# Fitting a nanobody to the acidic face of an anti-anti-sigma factor

The site on this Leptospira anti-anti-sigma factor posed a mixed chemical problem. Acidic side chains, which are costly to bury without polar partners, lay among nonpolar groups on its strands and neighboring helices. A nanobody had to accommodate both.

Target sequence: MLVEFIQENDHLLISIMDDIMMDNSREFYIEFERIFVDERVSVKTLSLNFGEVRFMDSSGIGAIIKCTNKVKEEGINIIVFNLNKTLYSVFRLSGLQNILETLELDTFRERFPEFKPYLSKYND

Starting nanobody: QVQLVESGGGLVQVGGSLRLSCVVSGSSIIRLRMGWYRQAPGKRREMVADIISVRKIDYAGSVKGRFTISRDNAKKTSYLQMNNVKPEDTGVYYCRLRFLREYWGQGTQVTVSS

Structure prediction before any mutation:
Amino acid sequence: MLVEFIQENDHLLISIMDDIMMDNSREFYIEFERIFVDERVSVKTLSLNFGEVRFMDSSGIGAIIKCTNKVKEEGINIIVFNLNKTLYSVFRLSGLQNILETLELDTFRERFPEFKPYLSKYND
Amino acid sequence: QVQLVESGGGLVQVGGSLRLSCVVSGSSIIRLRMGWYRQAPGKRREMVADIISVRKIDYAGSVKGRFTISRDNAKKTSYLQMNNVKPEDTGVYYCRLRFLREYWGQGTQVTVSS
């Protein structure tokens, strides 16, 4: 599975579990969309955890844009967090940080403490 | 801490039924990827049933048609209904939650006797 997810209240947290590249970007999009369709998800906020992602190519960036645009059309607030240096640069240069709120891991955990127990993988 | 607590284990006669429960404490998680594993003495822990999504549930071949996994998201509970149990179903049954890492319960013993 390229995505894993949990939901607390009206806040869906999706973890992306591998790099998103040309060879898997379609599978990623399908798995992402099925969370909302098959699980009948209704939320106010979606957070995307990139902590397991080391790199994305242009196909991966395109898949993220496509997924997040559909979610924003539903009026859902989107947060991205846990970007490494490479991905942060990709988001900045592609302009994604202008349309998606980005947070550092520690800021995310302070803001949404209900997810802290599930993010213990990233504890020092 | 994420805590999973299994219950409902015990002694059951061959051909009988037993229902196991697993509760996730400490959160109001509505969407869970949960499963059940078991370990017989001297054997490796094996998958019994795993809820992938509402539409996709995986069962071990040895339990298919006899065991049913379900979940009640409002109660934060996963259930394993064990019907027509066999001696080979004896073991410790563990609840499992997958998100970034695996979370395991302490296990509940099921013993099938004739």

Residues are numbered sequentially along each chain, without an antibody numbering scheme. All structures were predicted by computer, and all outcomes were calculated from their interfaces rather than measured. Every swap was made in the nanobody, on the best version so far, called the working design.

## CDR1 and CDR2 along the strand and helix

The first mutant, I29V with V54R, was expected to be a much weaker binder. I29 had rested against target E8 and Y118, while V54 had touched target E39 and hydrogen-bonded to it through the backbone. No reliable complex emerged, so the loss could not be traced to either swap, and both were dropped.

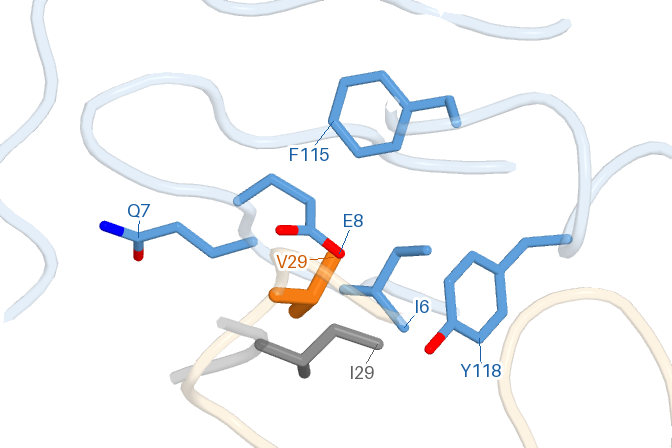
I29V overlaid on the earlier pose near target I6, E8 and Y118, with the old side chain gray, the new one orange and target residues blue. Throughout, dashed lines are the polar contacts of just the one model drawn; the description keeps to bonds found in a majority of the models.

Combining S53T, V54R and R55S was predicted to strengthen binding. S53 had only grazed target E39, whereas T53 lay against target F5, R34, I35 and D38 and hydrogen-bonded to D38. R54 kept the backbone bond to E39, although its charge came near target R40. S55 hydrogen-bonded to D38, which R55 had simply leaned on. Small hydroxyl side chains plausibly suited this acidic helix, but no swap could claim the gain alone. All three entered the working design.

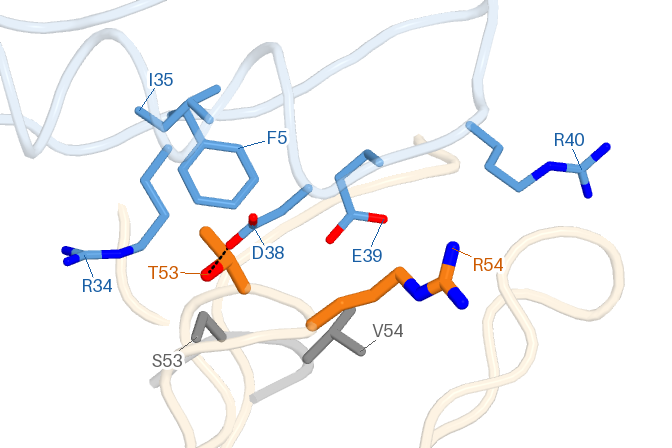
V54R and S53T beside target F5, R34, I35, D38, E39 and R40.

The calculation strongly disfavored S28N with R98Y. S28 had hydrogen-bonded to target E8, and R98 had formed a salt bridge with target E4. Tyrosine could not replace that charge pairing, a possible cause, but the mutant had no dependable placement in which to check this.

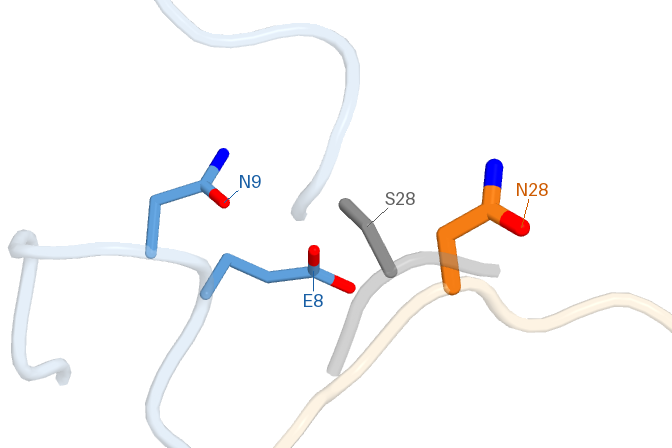
S28N beside target E8 and N9.

R31G, R54V and S55D together were predicted to bind far more weakly. R31 had stretched across target F5, Q7 and E39, R54 had lain on target D38 and E39, and S55 had bonded to D38. The mutant's position was uncertain. Glycine removed a long anchoring side chain and aspartate put an acid where it could face D38, and either might have hurt.

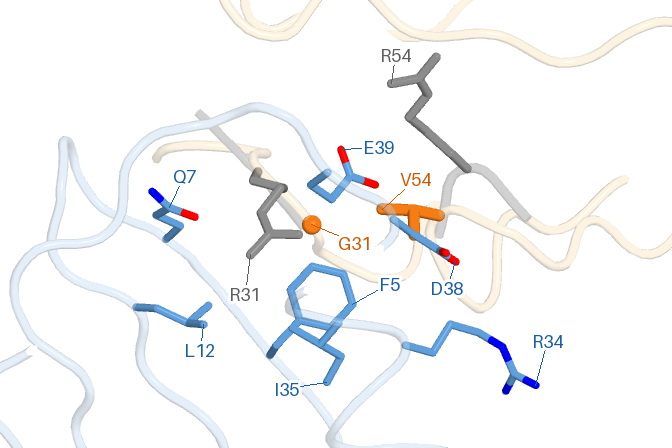
R31G and R54V overlaid on the earlier pose, with target F5, Q7, D38 and E39.

## CDR3 and the target's strands

The mutant carrying L97R, F99Y and R101P was expected to be a far weaker binder. L97 had just reached target Y118, F99 had nestled among target E4, F5, I6, L13, S15 and Y118, and R101 had hydrogen-bonded to target S120. With no trustworthy complex, explanations stayed tentative: a charge or hydroxyl may have been unwelcome near the nonpolar patch, or proline may have distorted the loop.

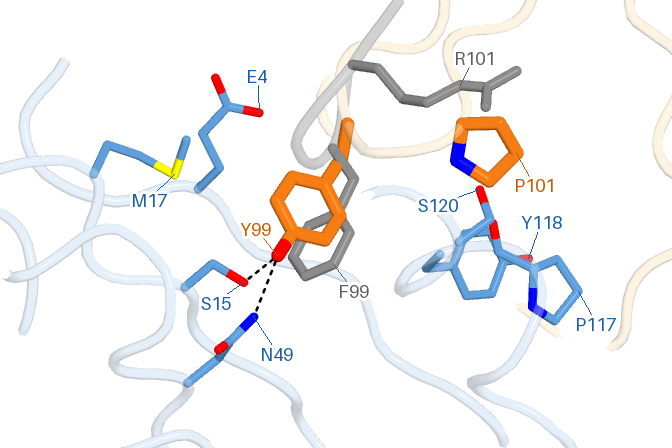
F99Y and R101P with target E4, S15, M17, Y118 and S120.

## Close fits across the three loops

L32A alone was favored by the calculation. Leucine had made only glancing contact with target F5 and I6, yet the smaller alanine sat against I6. R31 also gained hydrogen bonds to the backbone of target E39 and V41, and the nanobody's V2 met target P117. Removing bulk apparently let CDR1 settle closer. A32 was carried forward.

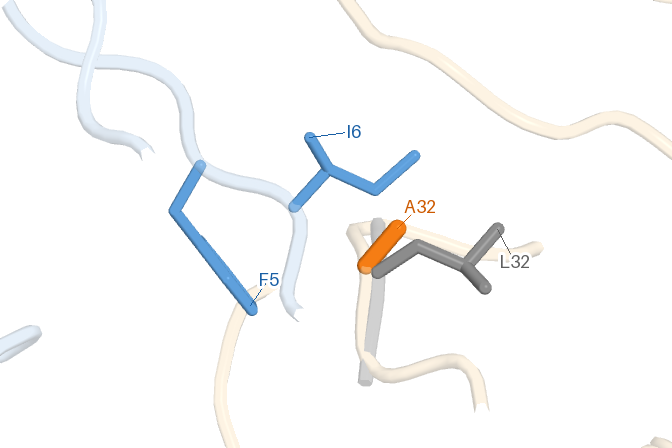
L32A next to target F5 and I6.

S28T left predicted binding about the same. Serine had by then only brushed target E8 and N9, while threonine hydrogen-bonded to E8, as did neighboring S27. These bonds may merely have replaced bonds to water. The working design kept serine.

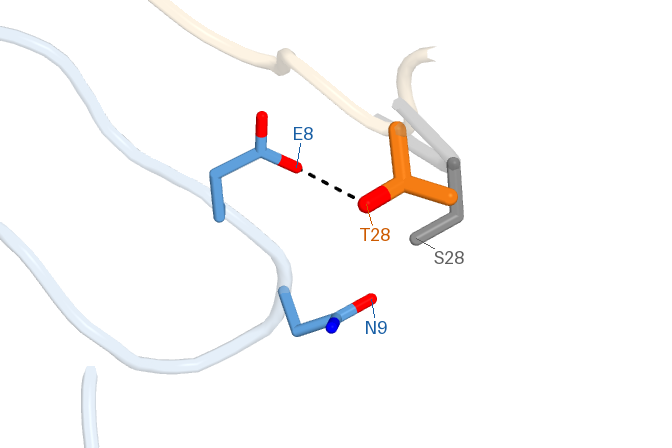
S28T next to target E8 and N9.

T53N was predicted to weaken binding sharply. Threonine had fitted against target I35 and D38 while hydrogen-bonding to D38, and the mutant could not be placed reliably. Since serine and threonine had both been accommodated, the longer amide may have been the wrong shape for this spot.

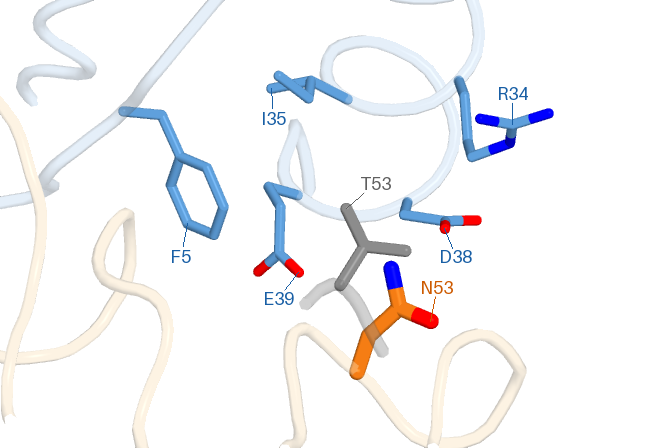
T53N overlaid on the earlier pose beside target F5, I35, D38 and E39.

With A32I, the nanobody was expected to be a much weaker binder. Alanine's contact with target I6 gave way to an uncertain arrangement. Size alone was an incomplete explanation, because leucine had been tolerated. Isoleucine branches right beside the backbone, which may have crowded the approach to the strand.

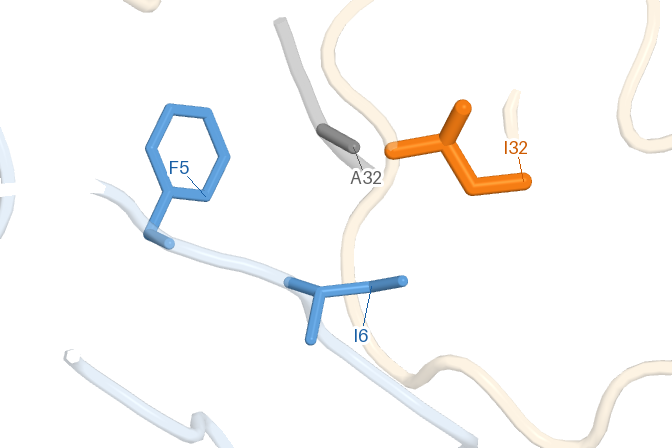
A32I overlaid on the earlier pose near target F5 and I6.

The calculation was essentially indifferent to R101V. Arginine had lain along target K121, which valine scarcely reached. That contact between two positive side chains had probably been worth little. The swap was not kept.

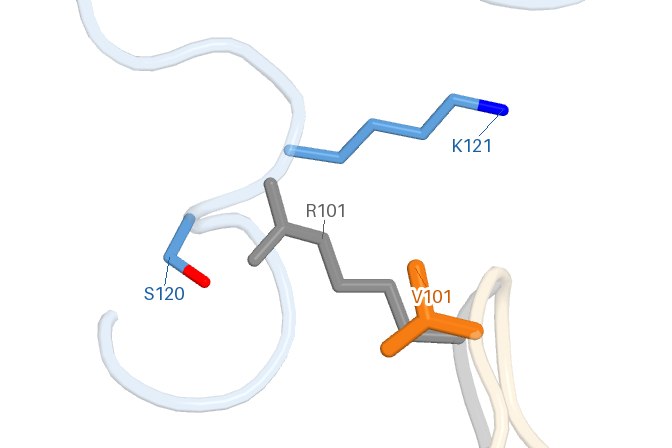
R101V near target S120 and K121.

S28Y was heavily disfavored by the calculation. Serine had sat at the fringe of target E8 and N9, and tyrosine yielded no credible complex. With both serine and threonine tolerated, the ring may have been too bulky.

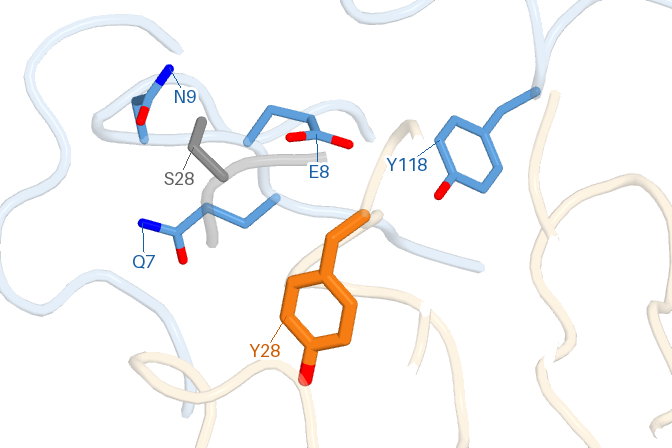
S28Y overlaid on the earlier pose near target Q7, E8, N9 and Y118.

S55N with K56T made no appreciable difference to predicted binding. N55 preserved a hydrogen bond to target D38, and T56 withdrew from target R34, removing both lysine's contact and its like-charge repulsion. Elsewhere, S27 gained a bond to target E8, while framework R71 lost its salt bridge with target E39. The effects may have canceled, and the working design stayed unchanged.

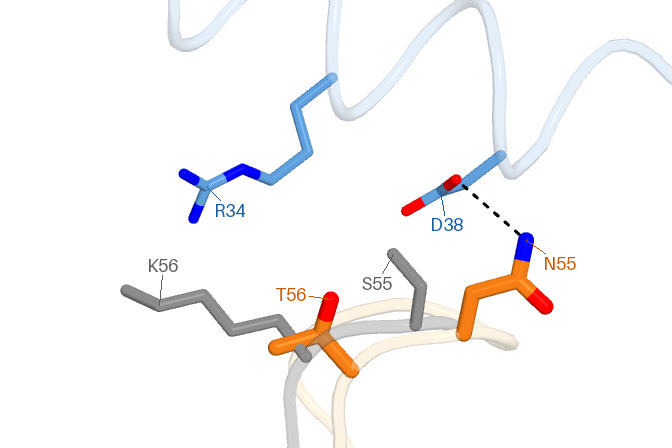
S55N and K56T beside target R34 and D38.

## The CDR1 anchor and its surroundings

R31P with R101N was predicted to bind more weakly. Proline touched target F5, Q7 and E39 and retained the backbone pairing with Q7, but lacked arginine's side-chain bonds to Q7 and to the backbone of target E39 and V41. N101 traded contact with target K121 for a hydrogen bond to target S120. Because valine had been tolerated at position 101, proline was the likelier cause, though it was not tested alone.

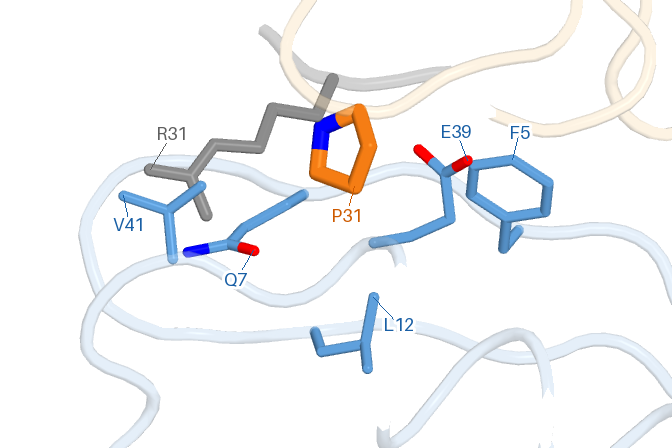
R31P among target F5, Q7, E39 and V41.

The calculation strongly disfavored the combination of R31M, R54Y and L100G. The nanobody adopted a different pose, with M31 against target F32, E33 and K70, Y54 skimming E33, and G100 pairing with the backbone of target F36 and V43. Gone were R31's hydrogen bonds, R54's backbone bond to target E39, and L100's seat on target S15, M17, E52 and Y122. Losing anchors in all three loops may have released the original pose.

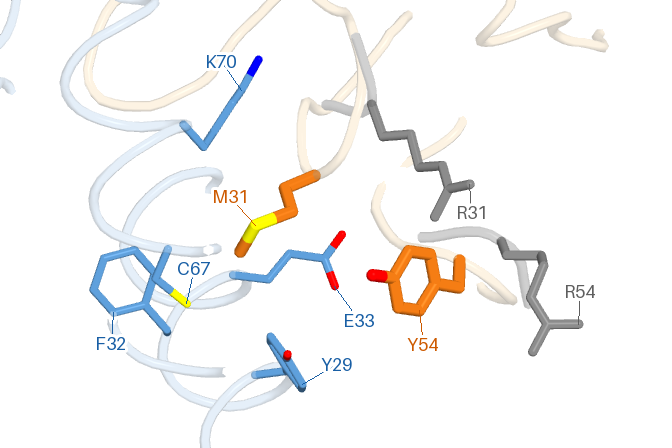
R31M and R54Y near target F32, E33 and K70, with the old binder overlaid on the new pose.

Pairing S28T with I29V was predicted to strengthen binding. T28 hydrogen-bonded to target E8. Where I29 had only skirted target Q7, E8 and N9, V29 lay against target I6 and Y118, and R31 gained contact with target F5 and V41. As S28T alone had been neutral, valine appeared to make the difference in this background, perhaps by fitting the nonpolar patch better. Its poor showing in the first mutant suggested that the surrounding residues mattered. Both swaps joined the working design.

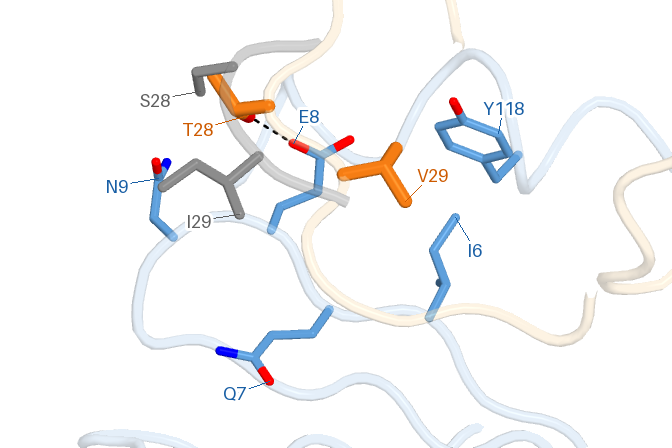
I29V and S28T with target I6, Q7, E8, N9 and Y118.

R54A, S55A and F99L together were expected to give a far weaker binder. R54 had bonded through its backbone to target E39, S55 had bonded to target D38, and F99 had covered the patch around target I6, L13 and Y118. The complex was too uncertain to interpret, though losing the hydroxyl and the aromatic ring could each have contributed.

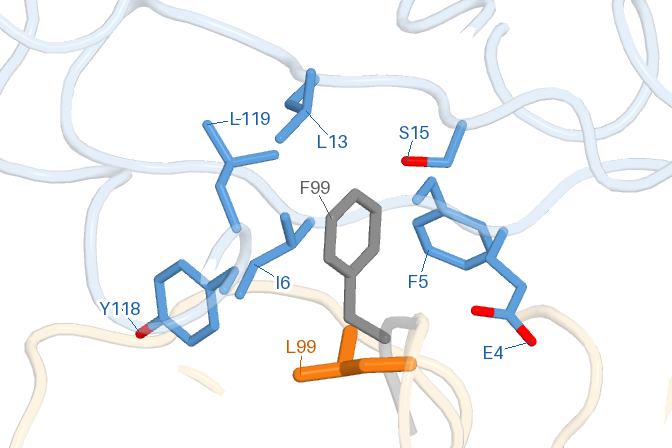
F99L among target E4, F5, I6, L13, S15 and Y118.

R31E was predicted to weaken binding greatly. Arginine had spanned target F5, Q7, E39 and V41, hydrogen-bonding to Q7 and forming a salt bridge with E39. Glutamate lost those interactions and set a negative charge beside E39. T53 also lost contact with F5 and E39, and L97 with target Y118, suggesting that the charge reversal loosened the wider interface. R31 was retained.

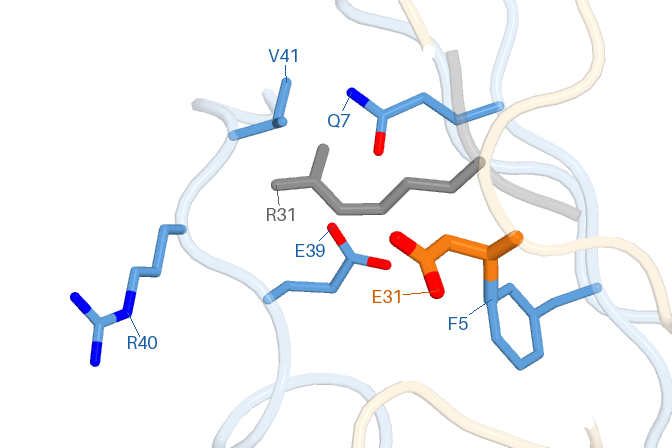
R31E with target F5, Q7, E39, R40 and V41.

## What the site asked of a binder

The best design overall carried S28T, I29V, L32A, S53T, V54R and R55S. It was predicted to bind much more tightly than the starting nanobody, with a confidently modelled interface.

Final nanobody: QVQLVESGGGLVQVGGSLRLSCVVSGSTVIRARMGWYRQAPGKRREMVADIITRSKIDYAGSVKGRFTISRDNAKKTSYLQMNNVKPEDTGVYYCRLRFLREYWGQGTQVTVSS

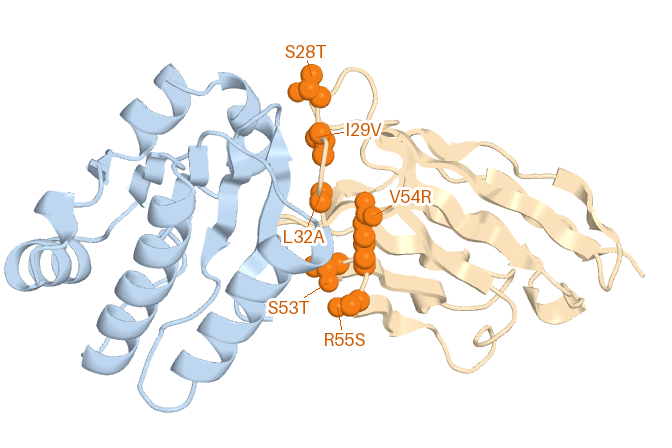
The whole final complex, with the target pale blue, the nanobody pale orange and side chains that differ from the start as orange spheres.

The predictions favored a CDR1 lying close along the target's strand, with I30 and R31 pairing with the backbone of target Q7. Position 31 called for a long, positive hydrogen-bond donor that could reach target E39. Around it, compact side chains were preferred: serine or threonine at 28 for target E8, valine at 29 for target I6 and Y118, and alanine at 32.

In CDR2, the predictions favored threonine at 53 and a small polar residue at 55 facing target D38, with the backbone of 54 bonding to E39. In CDR3, R98 paired with target E4, while F99 and L100 covered nonpolar surface. Those three were only changed alongside other residues, so their individual importance remained an inference. Position 101 was more permissive.

The clearest things to avoid, by these predictions, were an acid at 31, a bulky ring at 28, isoleucine at 32 and asparagine at 53.